Q: The target is a clan AA aspartic protease from Bacteroidota, possibly one domain of it. What chemical problem does the site pose?

A: It combines a strand edge offering backbone hydrogen bonds, greasy patches that shed water when covered, and charged side chains. A binder has to fit them all at once.

Q: Here is the target: MNPVQSTADFLTSRGYVAIPVRQNIAGHLLVGATLNDVEGVYILDSGAGRTVIDATRLDLLKLKLNHEEAEATGGGFGGHGVENVPFYGNTLKLGSFTLEDLPVAVMPLSTAWESLAQVGAYEELYGIIGVDVLKAGSALVDFDSMTLYLKQP

And the starting minibinder: MRYKLKFFSEDEAEDFIEFLIKEFPDYKIIYRKRYSDDPINNKYYIEFYEKKDGDKDVEQVEIIIEN

A model of the two together, with the target as the first chain:
Amino acid sequence: MNPVQSTADFLTSRGYVAIPVRQNIAGHLLVGATLNDVEGVYILDSGAGRTVIDATRLDLLKLKLNHEEAEATGGGFGGHGVENVPFYGNTLKLGSFTLEDLPVAVMPLSTAWESLAQVGAYEELYGIIGVDVLKAGSALVDFDSMTLYLKQP
Amino acid sequence: MRYKLKFFSEDEAEDFIEFLIKEFPDYKIIYRKRYSDDPINNKYYIEFYEKKDGDKDVEQVEIIIEN
């Protein structure tokens, strides 16, 4: 058995699911994911400590927002207490791997998308999946098969 | 051929090394632990490839610690 097949067999026997990834011309790993039943494409970025959703796509994503709690704190949007408050109640799926109640940050990513466009790597992206998801799923990336492996916690 | 895996869990990376030792004893394994200031960002890389005839006396697992 070759190493690629042996790796897949080992991980499958340990409860991992295989999720295809691809690499764009800028070198980013991209993955299909579903947030609250809305399919989209995301960058995998192990340098992002928290998963980030593009604020310019909120109307497309059915994102669960807890604005009432943020407004009631008296700090409001633009105050020191709101900008770092994660949004709760969202469900992220990658293949059969599922994280319910995933806390996500929301911020405009238009500058990042414009930078991709400048190097010919633009595509419609909905956010960045960060190390919070990768650690929750005990993640592994196999660069020979371009596969992300995630184990349901 | 040289194979490359990137893990975000030390325990899972080390379990995989034990699997490689058992099932691929003729492969050299290079295990890189890359630590960062925030431990949530630690990364674990495993590269492995078939040893050449001249390399049969070399230790199978080489561990490299980086910051």
């Amino acid at each position: 058995m070759n190493p690629v097949q042996s790796t897949a067999d080992f991980l499958t026997s340990r409860g991992y699911v295989a999720i295809p990834v691809r690499q764009n011309i800028a070198g980013h790993l991209l993955v299909g994911a579903t947030l609250n039943d809305v399919e989209g494409v995301y960058i995998l970025d192990s340098g992002a400590g928290r998963t980030v959703i593009d604020a310019t796509r909120l109307d497309l994503l059915k994102l669960k927002l807890n604005h009432e709690e943020a407004e009631a704190t008296g700090g409001g949007f633009g105050g020191h207490g709101v900008e770092n408050v994660p949004f709760y109640g969202n469900t992220l799926k990658l293949g059969s791997f599922t994280l319910e109640d995933l806390p996500v940050a929301v911020m405009p990513l238009s500058t990042a998308w414009e930078s991709l466009a400048q190097v010919g790597a633009y595509e419609e992206l909905y956010g960045i999946i960060g190390v919070d998801v990768l650690k929750a799923g005990s993640a592994l990336v196999d660069f020979d098969s371009m596969t992300l492996y995630l184990k349901q916690p | 051929m040289r194979y490359k895996l990137k893990f975000f869990s030390e325990d899972e990376a080390e379990d995989f090394i034990e699997f490689l030792i058992k099932e691929f004893p003729d492969y050299k394994i290079i295990y890189r632990k890359r630590y960062s200031d925030d431990p949530i960002n630690n990364k674990y890389y495993i590269e492995f490839y078939e040893k050449k005839d001249g390399d049969k006396d070399v230790e199978q697992v080489e561990i490299i610690i980086e910051n």

What do the answers rest on?

A: All structures and binding changes are computed, and none is confirmed by measurement.

Q: The first candidate is Y3V/F48Y. The binder's strand residue Y3 lies against target P3, V4 and D144, while F48 grazes P3. Does the pair weaken the predicted interaction?

A: Yes, greatly, and no reliable pose emerges. Valine may cover too little surface, or the new hydroxyl may fit poorly.

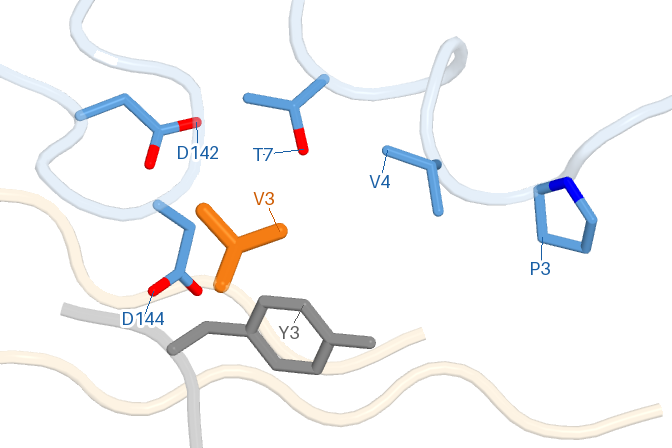
Y3V near target P3, V4 and D144, with the old side chain gray, the new one orange and target residues blue. Only one of the repeated predictions is pictured each time, with dashes for its possible hydrogen bonds; the discussion ignores those that don't recur across predictions.

Q: Binder K4 hydrogen-bonds through its backbone to target F143 and D144, and helical F19 rests on target S6 and F10. Assess whether K4R/F19I damages binding.

A: It does; predicted binding suffers badly, leaving the pose uncertain. Arginine keeps the charge, so I suspect the lost aromatic ring, though neither mutation is isolated.

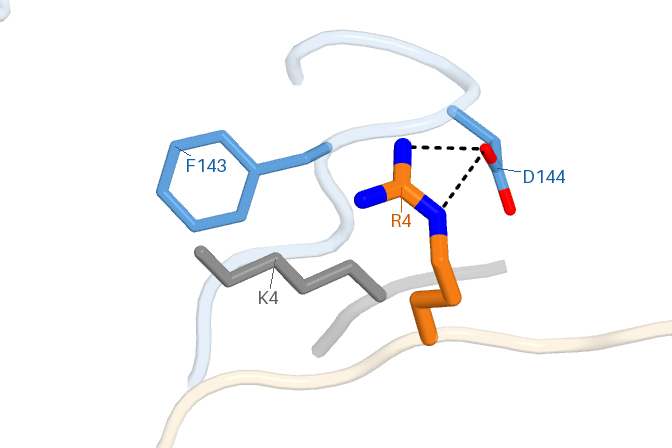
K4R beside target F143 and D144.

Q: Binder Y27 touches target P3, and I40, in a loop, meets target V131 and K135. Does Y27I/I40G give the target a stronger partner?

A: No, a far weaker one is predicted, with no dependable placement. Both mutations remove hydrophobic surface, and glycine may also loosen the loop.

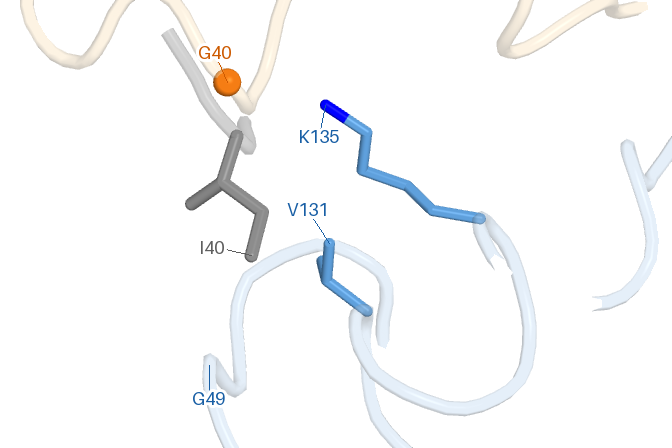
I40G near target G49, V131 and K135.

Q: Binder R2 only brushes target D144, while K4 bonds to F143 and D144. Would you expect R2E/K4I to destabilise the complex?

A: Yes, it is likely much less stable, and the pose is unresolved. Losing two positive charges and adding a negative one near D144 may be unfavorable.

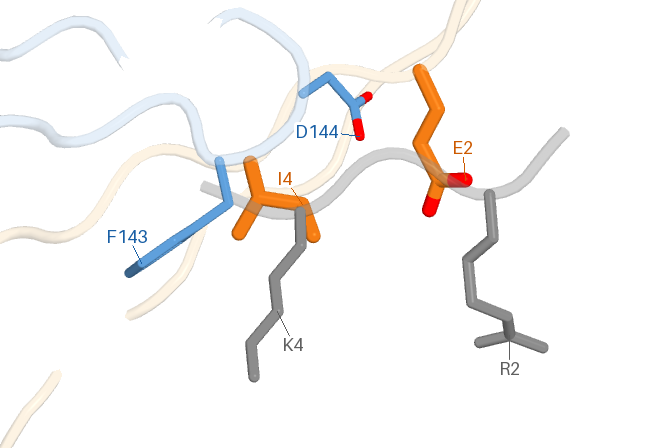
R2E and K4I near target F143 and D144.

Q: Does K4R/L5M weaken the interaction? It changes the binder strand at K4, paired with target F143, and L5, which sits against target L140 and D142.

A: Yes, sharply in the prediction, with no trustworthy pose. Both mutations are conservative, and the contacts don't explain the loss.

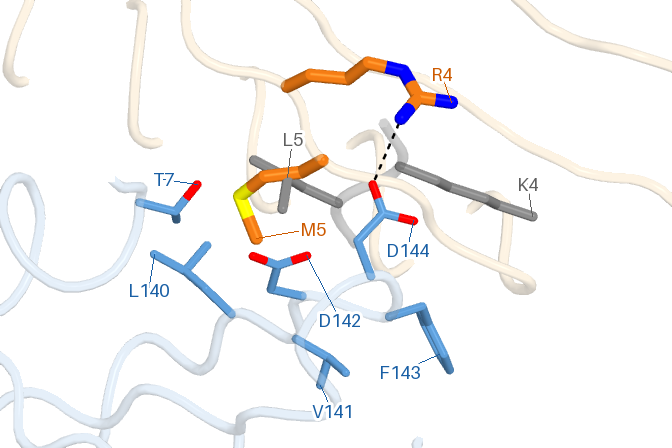
K4R and L5M along target L140 through D144.

Q: On the binder's helix, E12 hydrogen-bonds to target Y16, touches S138 and forms a salt bridge with K151. Assess whether E12D damages binding.

A: It does; modelled binding suffers. Aspartate keeps the hydrogen bond and salt bridge but loses S138. Since the charge is unchanged, glutamate's extra reach probably matters.

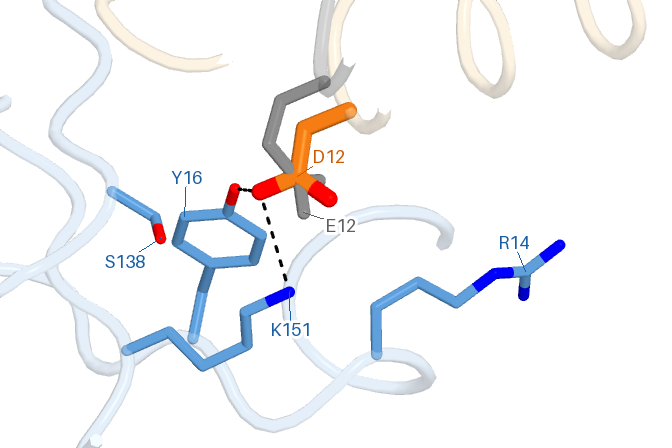
E12D among target R14, Y16, S138 and K151.

Q: Binder L5 contacts target L140 and D142, and F19 contacts S6 and F10. Does L5H/F19L make a stronger partner?

A: No, a much weaker one is expected, and its position is uncertain. Polar histidine may suit L140 poorly, or leucine may be a poor substitute for a ring against F10.

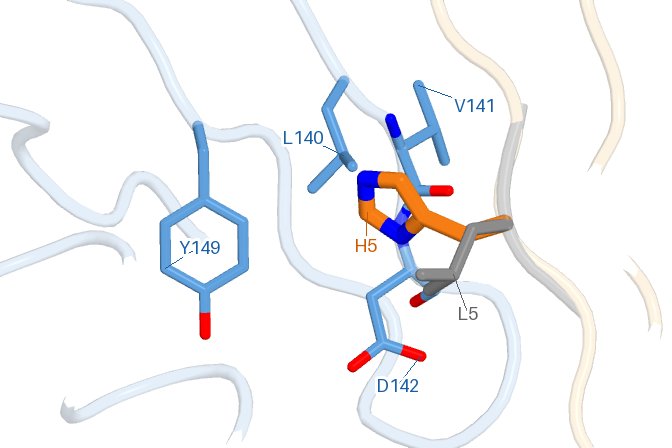
L5H near target L140, V141 and D142, overlaid on the starting pose.

Q: Would you expect K4V/I40Y to destabilise the complex? Binder K4 bonds to target F143 and D144, and I40 leans on V131 and K135.

A: Yes, severe destabilisation is predicted, without a credible pose. Valine removes a charge near D144 and tyrosine may crowd the loop; either could be responsible.

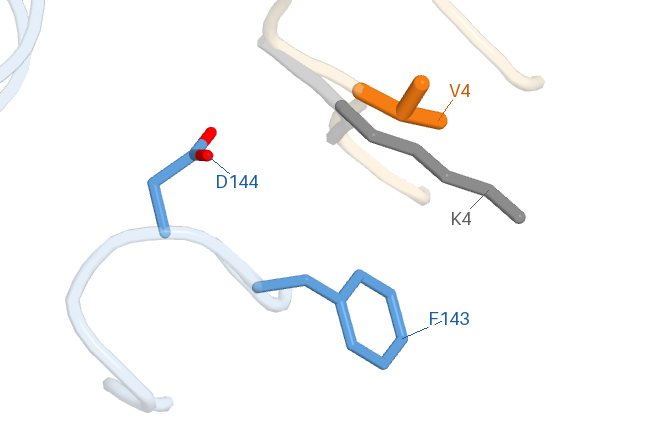
K4V beside target F143 and D144, overlaid on the starting pose.

Q: Binder K6 pairs backbones with target V141 and lies against F143, while helical D15 forms a salt bridge with target R14. Does K6Y/D15E weaken the interaction?

A: No, the predicted interaction tightens greatly, and this candidate replaces the start as the current lead. Y6 keeps lysine's contacts and adds a hydrogen bond to target S46. E15 keeps the bridge and also nestles against R14, and binder S9 now meets target S138. A less polar neighbor for F143 and a longer reach toward R14 could each help.

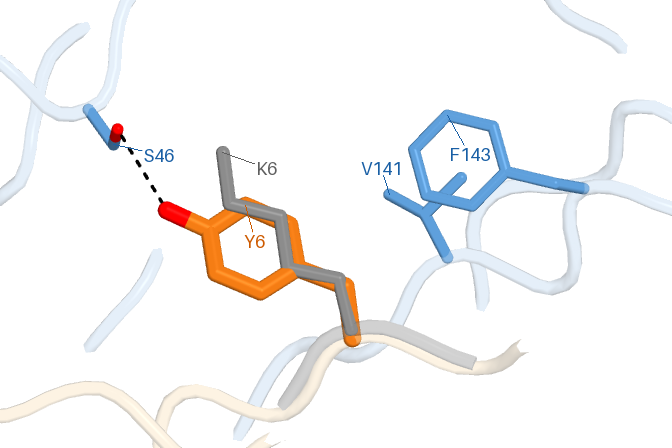
K6Y near target S46, V141 and F143.

Q: The binder's loop residue N41 hardly reaches target S46 and V131. Assess whether N41F damages binding.

A: It doesn't; computed binding improves, so N41F joins the current lead. The ring covers target G47, A48, G49 and V131. Binder K43 gains contact with S46, while I40 leaves K135. Those small target residues probably offer an open surface for a flat, hydrophobic side chain.

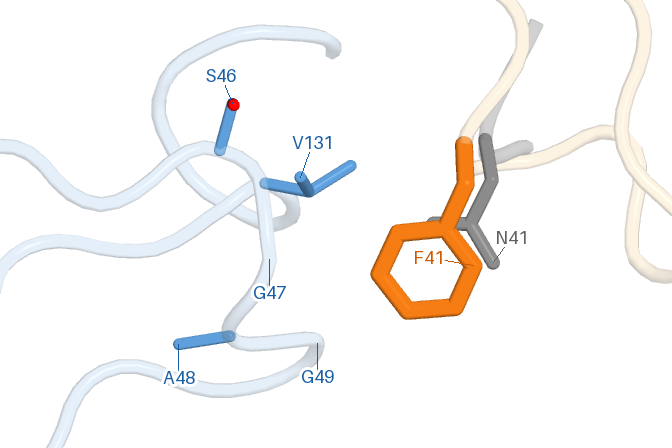
N41F beside target S46, G47, A48, G49 and V131.

Q: In the current lead, the binder's strand residue F48 rests on target P3. Does F48W make a stronger partner?

A: No, a far weaker one is predicted. Tryptophan only skims target P3 and T7. Although binder E12 regains S138, Y3 loses D144, and K4 loses its bonds to F143 and D144. The larger ring probably pries that end of the strand away.

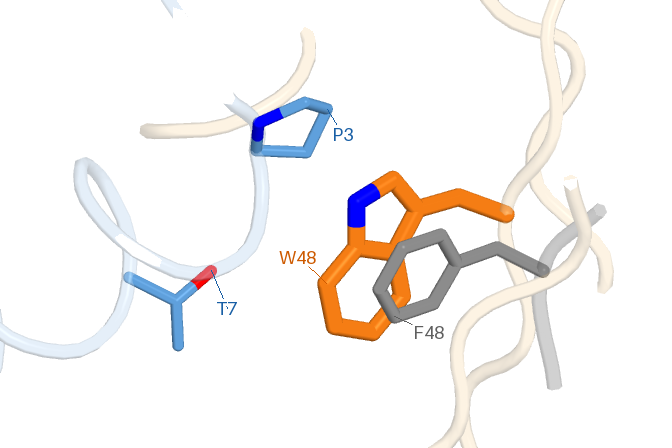
F48W near target P3 and T7.

Q: Binder L5 now touches target D142, while Y6 bonds to S46 and V141 and lies on F143. Would you expect L5V/Y6L to destabilise the complex?

A: No, stability likely stays about the same, and the current lead stands. V5 touches L140 and D142; L6 keeps V141 and F143 but loses S46. Binder E12 loses its bond to target Y16, while K4 gains contact with F143 and N42 a backbone bond to K135. These shifts may offset one another.

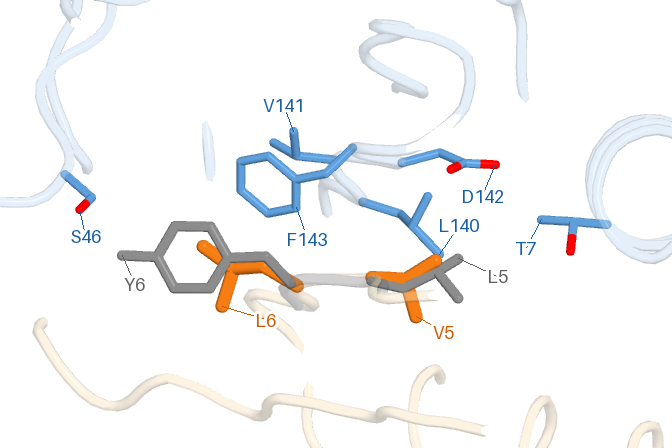
L5V and Y6L near target S46 and L140 through F143.

Q: Binder F8, in a loop, touches target S46, L134 and A139 and pairs backbones with A139. F19 covers S6 and F10. Does F8K/F19D weaken the interaction?

A: Yes, drastically in the prediction, and no convincing pose remains. Both mutations put charges against largely nonpolar surfaces, where shedding water is probably costly.

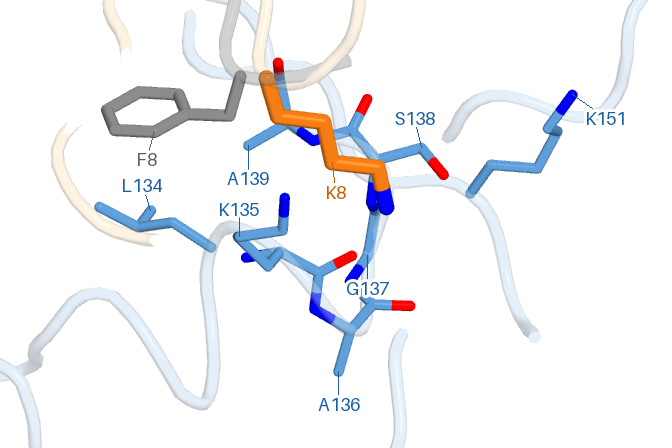
F8K near target L134, S138 and A139, overlaid on the current lead's pose.

Q: Assess whether K4R/Y6L damages binding. Binder K4 bonds to target F143 and D144, and Y6 contacts S46, V141 and F143.

A: It doesn't; predicted binding improves, and both mutations enter the current lead. R4 keeps the backbone bonds, and L6 keeps V141 and F143 while giving up the S46 hydrogen bond, which appears dispensable. No new contact explains the gain. Arginine is tolerated here, so the earlier K4R losses may reflect the accompanying mutations or the different background.

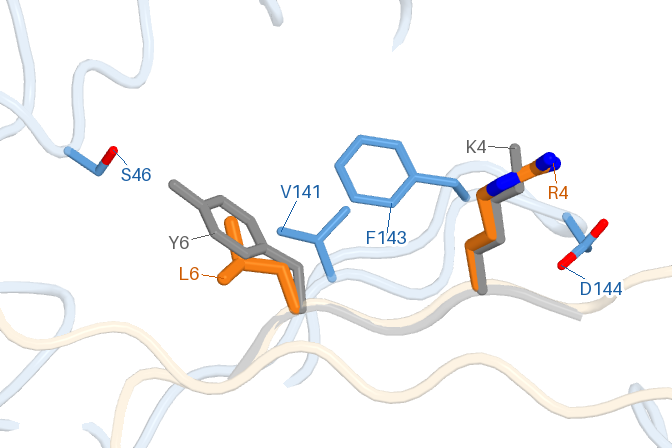
K4R and Y6L near target S46, V141, F143 and D144.

Q: Binder F19 still lies against target S6 and F10. Does F19Y make a stronger partner?

A: No, a roughly equivalent one is predicted, so F19 stays. Tyrosine retains F10 and hydrogen-bonds to the side chain and backbone of S6, while binder N42 gains a backbone bond to target K135. The new bonds may merely replace bonds to water.

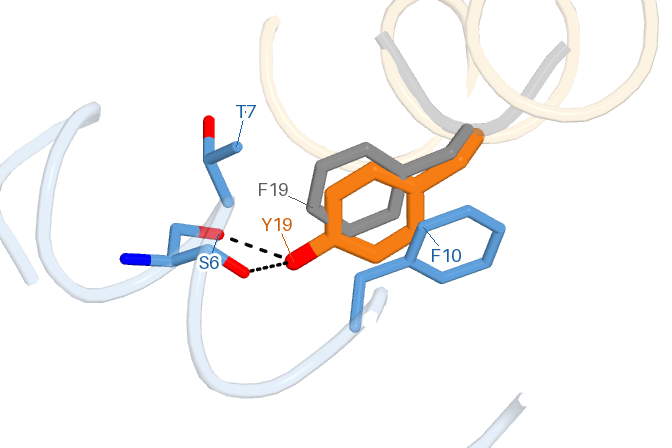
F19Y near target S6, T7 and F10.

Q: Binder I40 now touches just target V131. Would you expect I40V to destabilise the complex?

A: No, stability likely stays the same, and the current lead keeps I40. Valine touches both V131 and K135, suggesting that either branched side chain suffices.

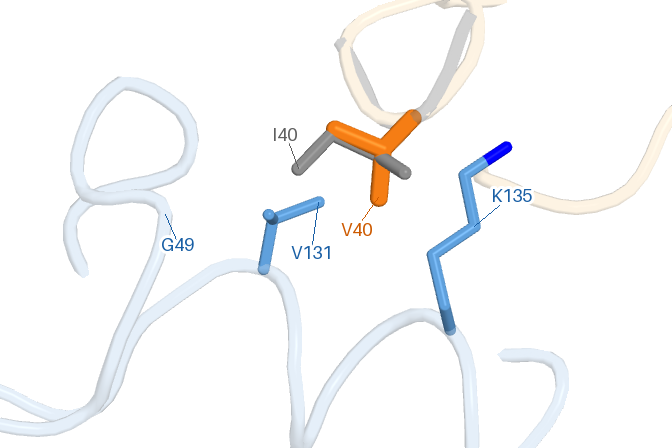
I40V near target G49, V131 and K135.

Q: Which design is best overall, and what does this target want?

A: The best carries K4R/K6L/D15E/N41F and is predicted to bind far better than the start, with a confidently modelled interface: MRYRLLFFSEDEAEEFIEFLIKEFPDYKIIYRKRYSDDPIFNKYYIEFYEKKDGDKDVEQVEIIIEN

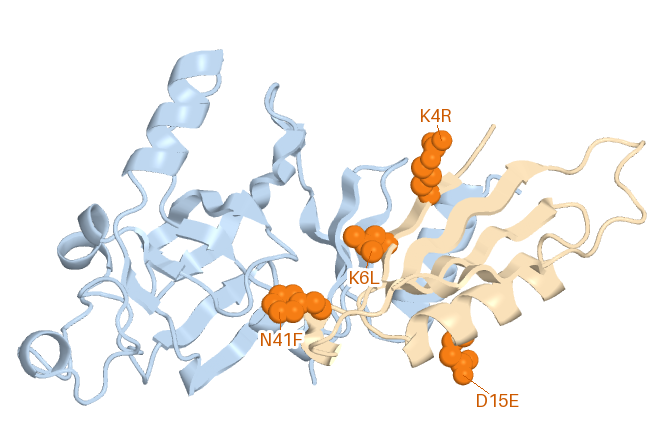
The final complex, with the target pale blue, the binder pale orange and side chains that differ from the start as orange spheres.

The predictions favor backbone pairing from binder positions 4, 6 and 8 to target F143, V141 and A139. The supporting side chains are lysine or arginine at 4, leucine or valine at 5, and leucine or tyrosine at 6, though these were tested in combinations.

They also favor rings on the nonpolar patches: binder F41 over target G47 to G49 and V131, and phenylalanine or tyrosine at 19 against target F10. Binder Y3, F7, F8, F16, F24 and Y27 supply further packing, although their individual contributions are untested. Isoleucine or valine suits position 40. Glutamates at 12 and 15 reach target K151, Y16 and R14, with the clearer evidence at 12.

The predictions argue against shortening binder E12 or enlarging F48 to tryptophan and, less certainly because the mutations came in pairs, against removing the positive charge at 4 or replacing interface rings with smaller or charged side chains.